Side-chain replacements in a minibinder against elongation factor 1 epsilon-1

The target was the GST C-terminal domain of eukaryotic translation elongation factor 1 epsilon-1 from Cricetulus griseus.

Target sequence: HLVKQASKEHLLGSTAEEKALVQQWLEYRITQVDGHSSKEDTHTLLKDLNSYLEDKVYLAGYNITLADILLYYGLHRFIVDLTVQEKEKYLNVSRWFCHIQHYPDIRQHLSSVVFIKNRLYANS

Starting binder sequence: SARLRLARVIRRLLERALEISDYLIRKEPPGSPYRMAFEDAFRIAMRLYRIVVREIAEEEAAQ

This is the structural model for those sequences.
Amino acid sequence: HLVKQASKEHLLGSTAEEKALVQQWLEYRITQVDGHSSKEDTHTLLKDLNSYLEDKVYLAGYNITLADILLYYGLHRFIVDLTVQEKEKYLNVSRWFCHIQHYPDIRQHLSSVVFIKNRLYANS
Amino acid sequence: SARLRLARVIRRLLERALEISDYLIRKEPPGSPYRMAFEDAFRIAMRLYRIVVREIAEEEAAQ
């Protein structure tokens, strides 16, 4: 248990810079994901997130953090309803979301969102 | 010390994560799978928080 707890210290970010990014993403979750009410706001959020994730596996640094987990949970109800075309439009978000949902112990109670894997790796 | 200052920054980050998770839990109806997910996140943050608080207390006592 202590070994698993020590491996979880990366959940806050490994460096001071990564910790600041995690904090910024936590605030983003509240202000942008939970504060919006329109489909247009959701697509703007997905567009901006897609651009951010272009060259990233995780939101902050090289390890999964609370930023990834909480944003995944907040976006799940939007991503589950996306069409195939919308998932292709937000390819980096789709790739990130798919990776996070298959990370051990994250998805648990949420439905698995289906992605067409050939399209996730067919970058433009 | 730099170590103690960093631990206090971590404590504040965890306090914010707990506040956010608690808020998200309260927004979800009972039985929602999203509520369960947020409760799991709260539990993880609380576990880390207890560790950091204990480490801060030990470091302060050692001064």

All structures and binding effects described here came from computation, not measurement.

The first mutant changed Y to T at position 34, in the binder's second helix, and predicted affinity fell. Y34 had hydrogen-bonded to target H76 and rested against H76, R77 and L110. The mutant could not be placed reliably on the target, but threonine was probably too short to stand in for the ring and its far-reaching hydroxyl. The starting design remained the running best.

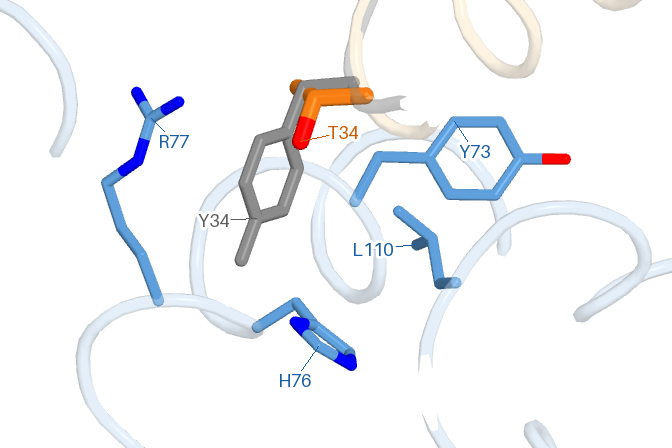
Y to T at position 34, overlaid on the earlier pose, with the old side chain gray, the new one orange and target Y73, H76, R77 and L110 blue. Here and below, any dashes link polar atoms that lie close in one sampled model; the description keeps to bonds found in a majority of the models.

With L to K at position 6, in the first helix, predicted affinity rose sharply. Leucine had lain against target K19, whereas lysine formed a salt bridge with target E9. Elsewhere, binder I10 gained contact with target L12 and binder K27 with target D34, while binder P33 lost its packing against target L110. This charged patch seemed to suit a long, positive side chain better than a hydrophobic one. The mutant became the running best.

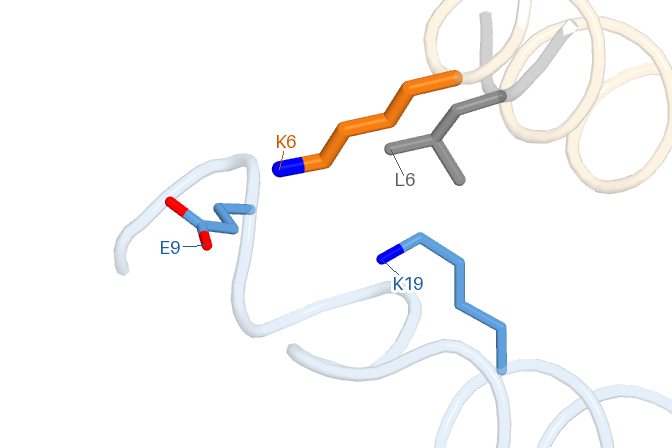
L to K at position 6, with target E9 and K19.

Replacing R with Y at position 16 gave a mutant that scored below the running best. From the first helix, R16 had made a salt bridge with target E27. Tyrosine lay against target L26 and E27 instead, and a hydrogen bond between binder D40 and target H109 disappeared. The added packing apparently did not repay the lost charge pairing, and R16 was kept.

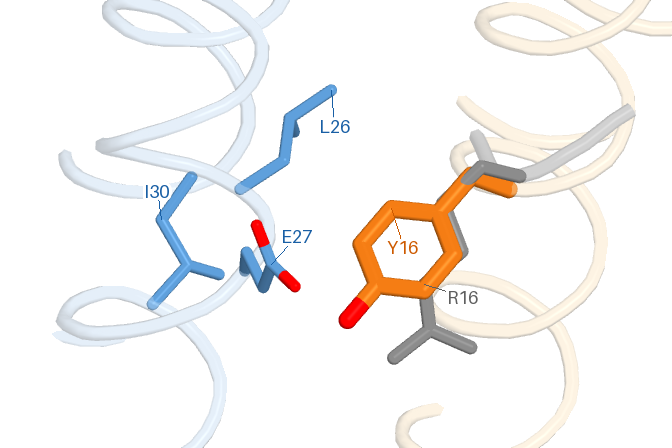
R to Y at position 16, with target L26, E27 and I30.

After L to I at position 24, predicted affinity was far lower. L24, late in the first helix, had contacted target R29 and D34, and the isoleucine mutant had no dependable binding geometry. The two residues are the same size, but isoleucine branches right next to the backbone. That shape may have fitted the helix or the target surface poorly. Leucine stayed.

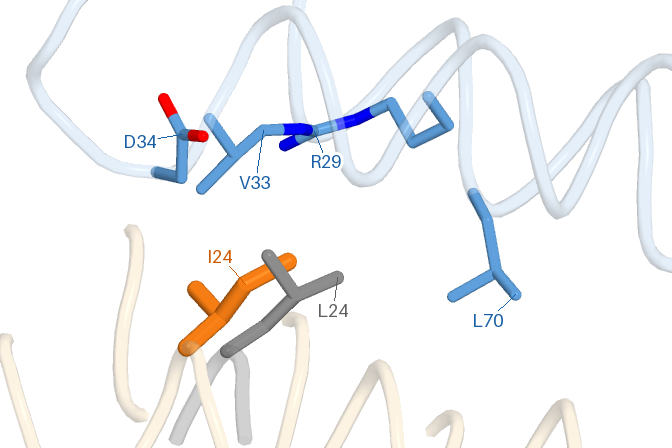
L to I at position 24, with target R29, V33, D34 and L70.

The mutant with D to N at position 40, in the second helix, was expected to be a stronger binder than the running best. Aspartate had hydrogen-bonded to target H109. Asparagine bonded instead to target Y73, Q108 and the backbone of D105, and also packed against Q108, while binder I10 picked up contact with target E9. An amide can donate hydrogen bonds as well as accept them, which plausibly opened up partners unavailable to a carboxylate. N40 was carried forward with K6.

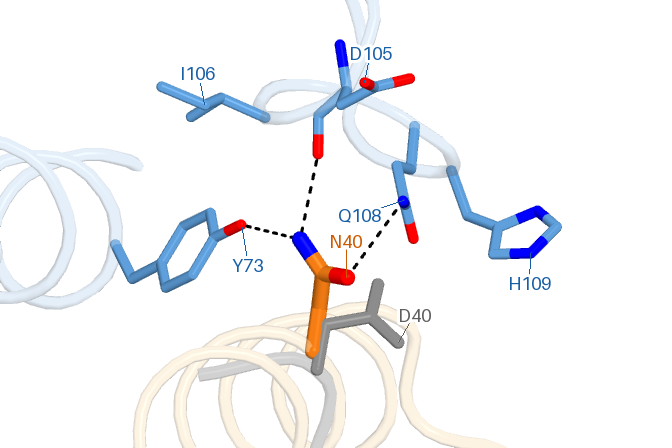
D to N at position 40, with target Y73, D105, Q108 and H109.

Two replacements came together next, K to R at position 6 and I to M at position 51, and predicted affinity was essentially unchanged. Arginine did not retain the salt bridge to target E9 or find another lasting partner. Position 51, in the second helix, had no stable target contact with either residue. This suggested that the earlier gain at position 6 owed more to general positive charge, or to removing leucine, than to one particular salt bridge. Neither replacement was kept.

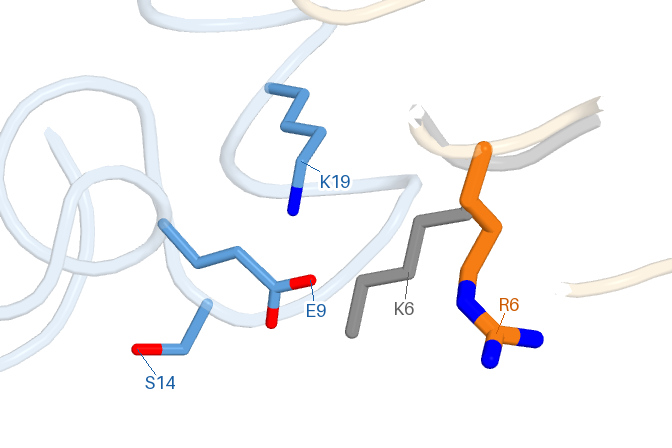
K to R at position 6, with target E9, S14 and K19.

Changing L to E at position 14 made predicted affinity fall steeply. L14, in the first helix, had sat against target L12, and no trustworthy placement emerged for the mutant. A carboxylate is costly to strip of water, and a leucine neighbor offers it nothing in return, which was the likely problem. The running best kept L14.

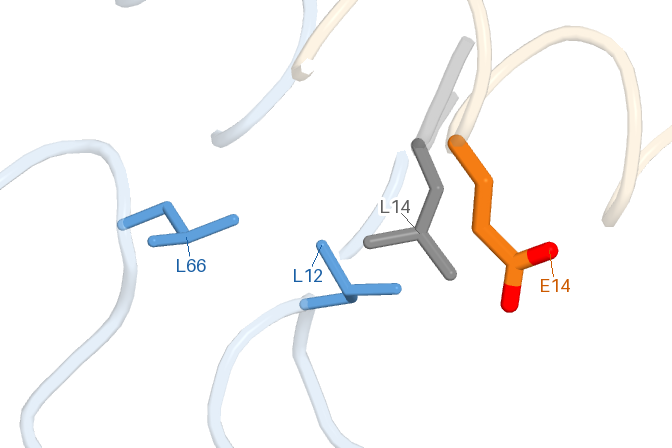
L to E at position 14, overlaid on the earlier pose, with target L12 and L66.

A mutant combining F to D at position 38 with R to F at position 47, both in the second helix, scored above the running best. F38 had packed against target R29, L70 and Y73, and aspartate traded that packing for a salbridge-forming position beside R29. Binder R47 had touched target V3, whereas F47 only grazed target K4. Binder L13 also gained contact with target K19, and binder I10 lost contact with target E9. The new charge pair was a plausible source of the gain, although this mutant alone could not separate the replacements. Both entered the running best.

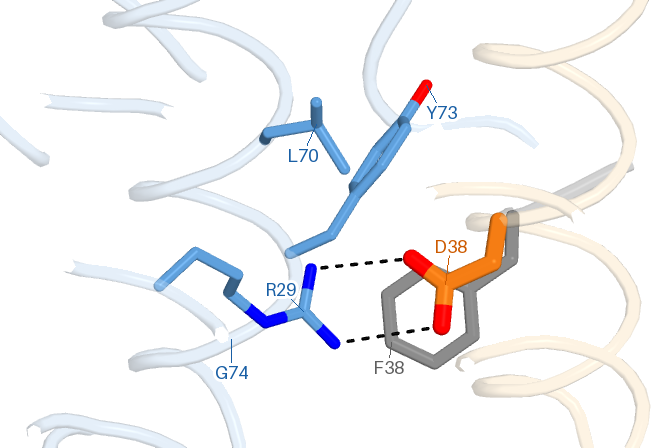
F to D at position 38, with target R29, L70, Y73 and G74.

Predicted affinity held about level with E to W at position 28 and E to Y at position 55. E28, in the loop between the binder's helices, had formed a salt bridge with target R77, and tryptophan leaned against that arginine instead. E55, in the second helix, had paired with target K8, while tyrosine found no consistent partner. These salt bridges may have been worth little, as is common near solvent, or the new packing may have offset their loss. Both glutamates were retained.

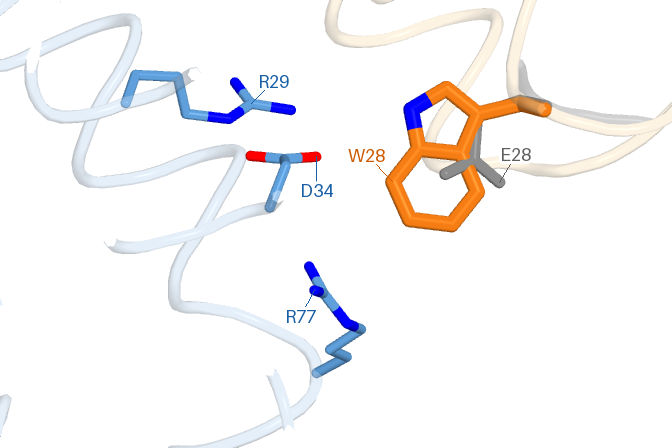
E to W at position 28, with target R29, D34 and R77.

Pairing L to F at position 24 with D to E at position 38 produced a mutant that scored about the same as the running best. Phenylalanine covered target R29, I30 and D34, just as leucine had. Glutamate preserved the salt bridge to target R29 and also reached Y73. Binder Y23 gained a hydrogen bond to target D34, while binder A41 lost contact with target L70. There appeared to be room for these larger side chains, at least together, but neither was adopted.

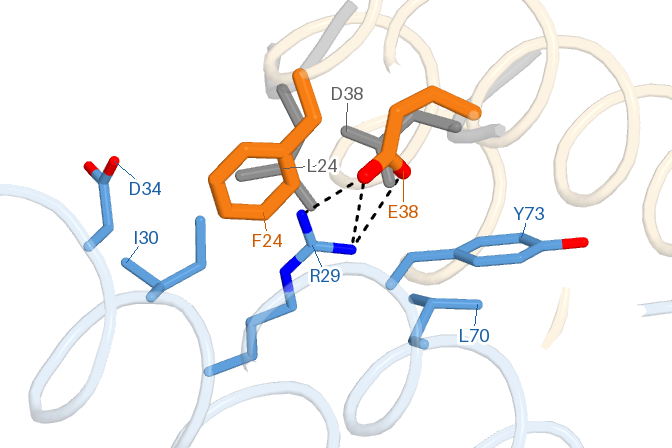
L to F at position 24 and D to E at position 38, with target R29, I30, D34, L70 and Y73.

L to I at position 14 made no appreciable difference to predicted affinity. Isoleucine kept the contact with target L12, which binder L48 now touched as well. Set beside the glutamate mutant, this implied that position 14 needed hydrophobic character more than an exact shape, even though the same replacement had been very costly at position 24. L14 stayed.

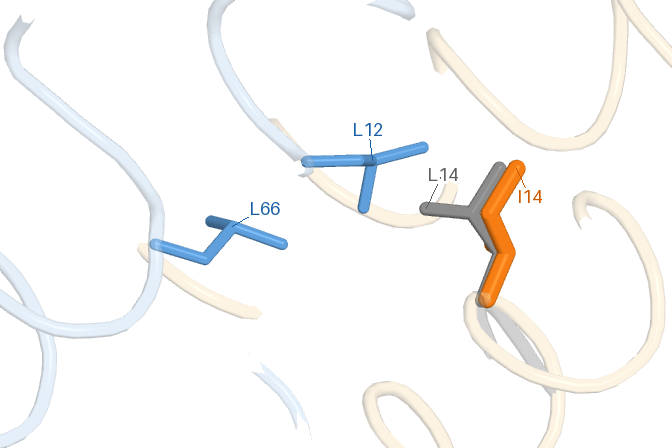
L to I at position 14, with target L12 and L66.

With D to Y at position 38, the mutant was expected to bind about as strongly as the running best. The salt bridge to target R29 became a hydrogen bond, and the ring lay against target L70 and Y73, while binder L24 lost contact with target I30 and D34. Aspartate, glutamate and tyrosine each offered R29 an oxygen, which the original phenylalanine lacked, so a polar partner may have mattered more than charge itself. D38 was kept.

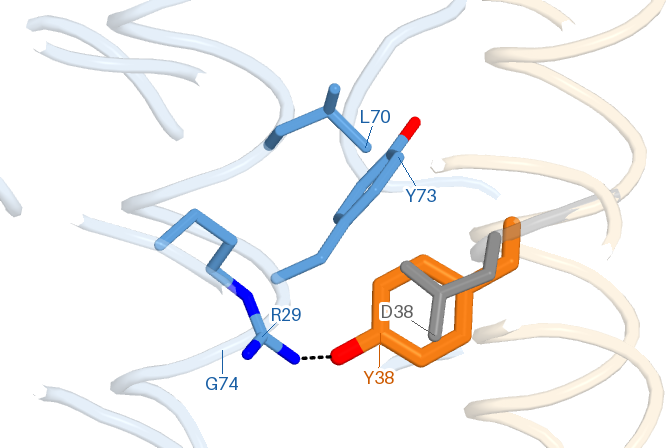
D to Y at position 38, with target R29, L70, Y73 and G74.

Replacing E with Q at position 28 left predicted affinity roughly where it was. The salt bridge to target R77 gave way to a hydrogen bond, and target L70 was contacted by binder L24 in place of A41. As with tryptophan, this loop position did not seem to need a negative charge. The running best was unchanged.

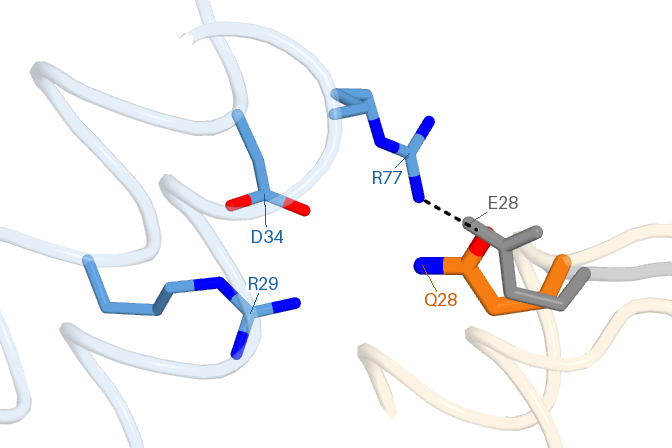
E to Q at position 28, with target R29, D34 and R77.

The reversal of F to R at position 47 scored on a par with the running best. Phenylalanine had only brushed target K4, and arginine made no persistent contact. Because this mutant kept D38 while undoing its companion replacement, it pointed to position 38 as the source of their joint gain. F47 remained, though it appeared to add little.

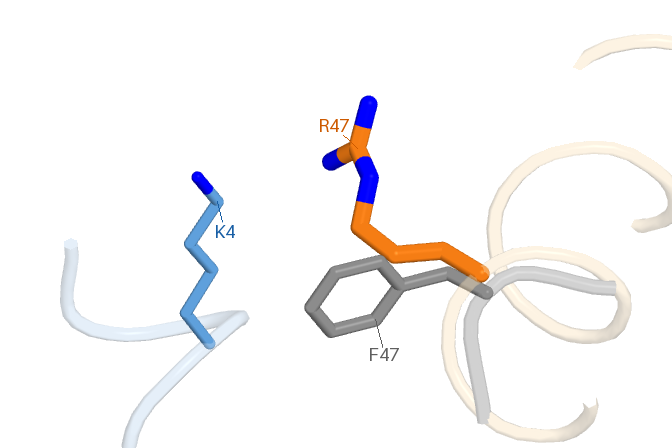
F to R at position 47, with target K4.

For M to I at position 36, in the second helix, predicted affinity was similar to that of the running best. Both side chains rested against target H109, suggesting that either nonpolar shape could serve beside this target loop. Methionine was retained.

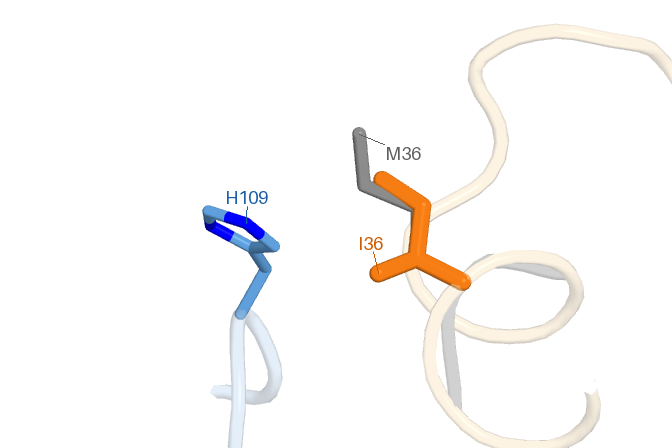
M to I at position 36, with target H109.

The mutant with D to P at position 38 was expected to be a much weaker binder. Proline touched target L70 but gave up the salt bridge to R29, and the binder shifted on the target. Some new contacts formed, but binder L13 separated from target L12, binder L24 left target D34, and binder Y34 lost its hydrogen bond to the backbone of target R77. Proline lacks the backbone NH that helical hydrogen bonding uses, so it probably disturbed the second helix as well as removing a polar contact. D38 stayed.

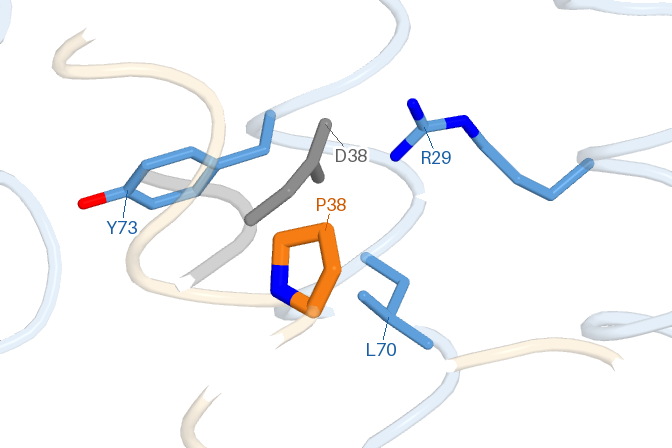
D to P at position 38, with target R29, L70 and Y73.

Changing P to Q at position 33, near the start of the second helix, had little effect on predicted affinity. Proline had made only glancing contact with target H109 and L110. Glutamine packed against L110 and hydrogen-bonded to the backbone of target S111. The contacts alone did not explain why this brought no gain, and the replacement was not kept.

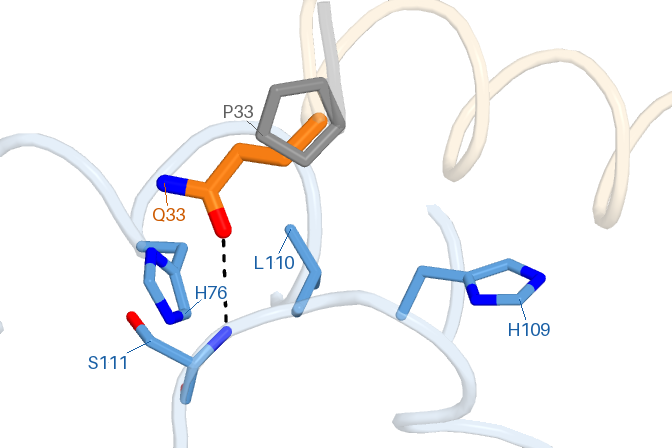
P to Q at position 33, with target H76, H109, L110 and S111.

The best design overall carried L to K at position 6, F to D at position 38, D to N at position 40 and R to F at position 47. Its predicted affinity was far higher than that of the starting design, and its interface was modelled with confidence.

Final binder sequence: SARLRKARVIRRLLERALEISDYLIRKEPPGSPYRMADENAFRIAMFLYRIVVREIAEEEAAQ

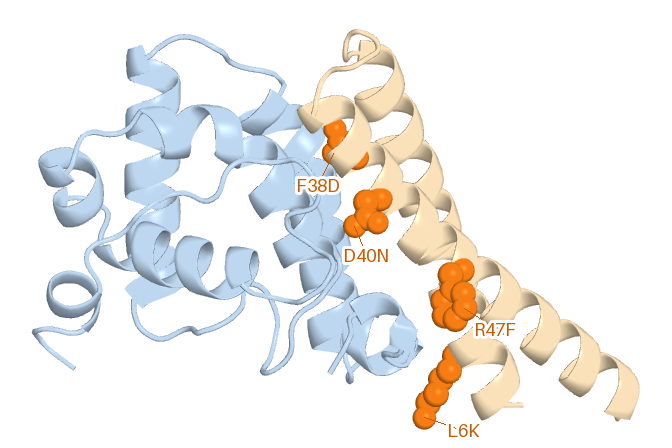
The whole final complex, with the target pale blue, the binder pale orange and the side chains that differ from the start as orange spheres.

Against this target, the predictions favored hydrophobic packing combined with well-placed polar groups. On the binder's first helix, they favored a nonpolar residue such as leucine or isoleucine at position 14 against target L12, arginine at 16 opposite target E27, and leucine at 24 against target R29, I30 and D34, with phenylalanine tolerated there in a double mutant. Position 6 did best with a positive side chain, although it held no steady contact in the final model. Binder I10, L13, I20 and Y23, along with A37, A41, I44 and L48 on the second helix, supplied further packing but were never varied.

On the second helix, the predictions favored tyrosine at position 34 against target H76, R77 and L110, an oxygen-bearing side chain at 38 for target R29, and asparagine at 40 for target Y73 and the D105 backbone. Binder positions 28, 33, 36, 47, 51 and 55 tolerated the replacements tried. The changes to avoid, on these predictions, were a negative charge at 14, tyrosine in place of the charge at 16, isoleucine's branching at 24, a short side chain such as threonine at 34, and proline within the helix at 38.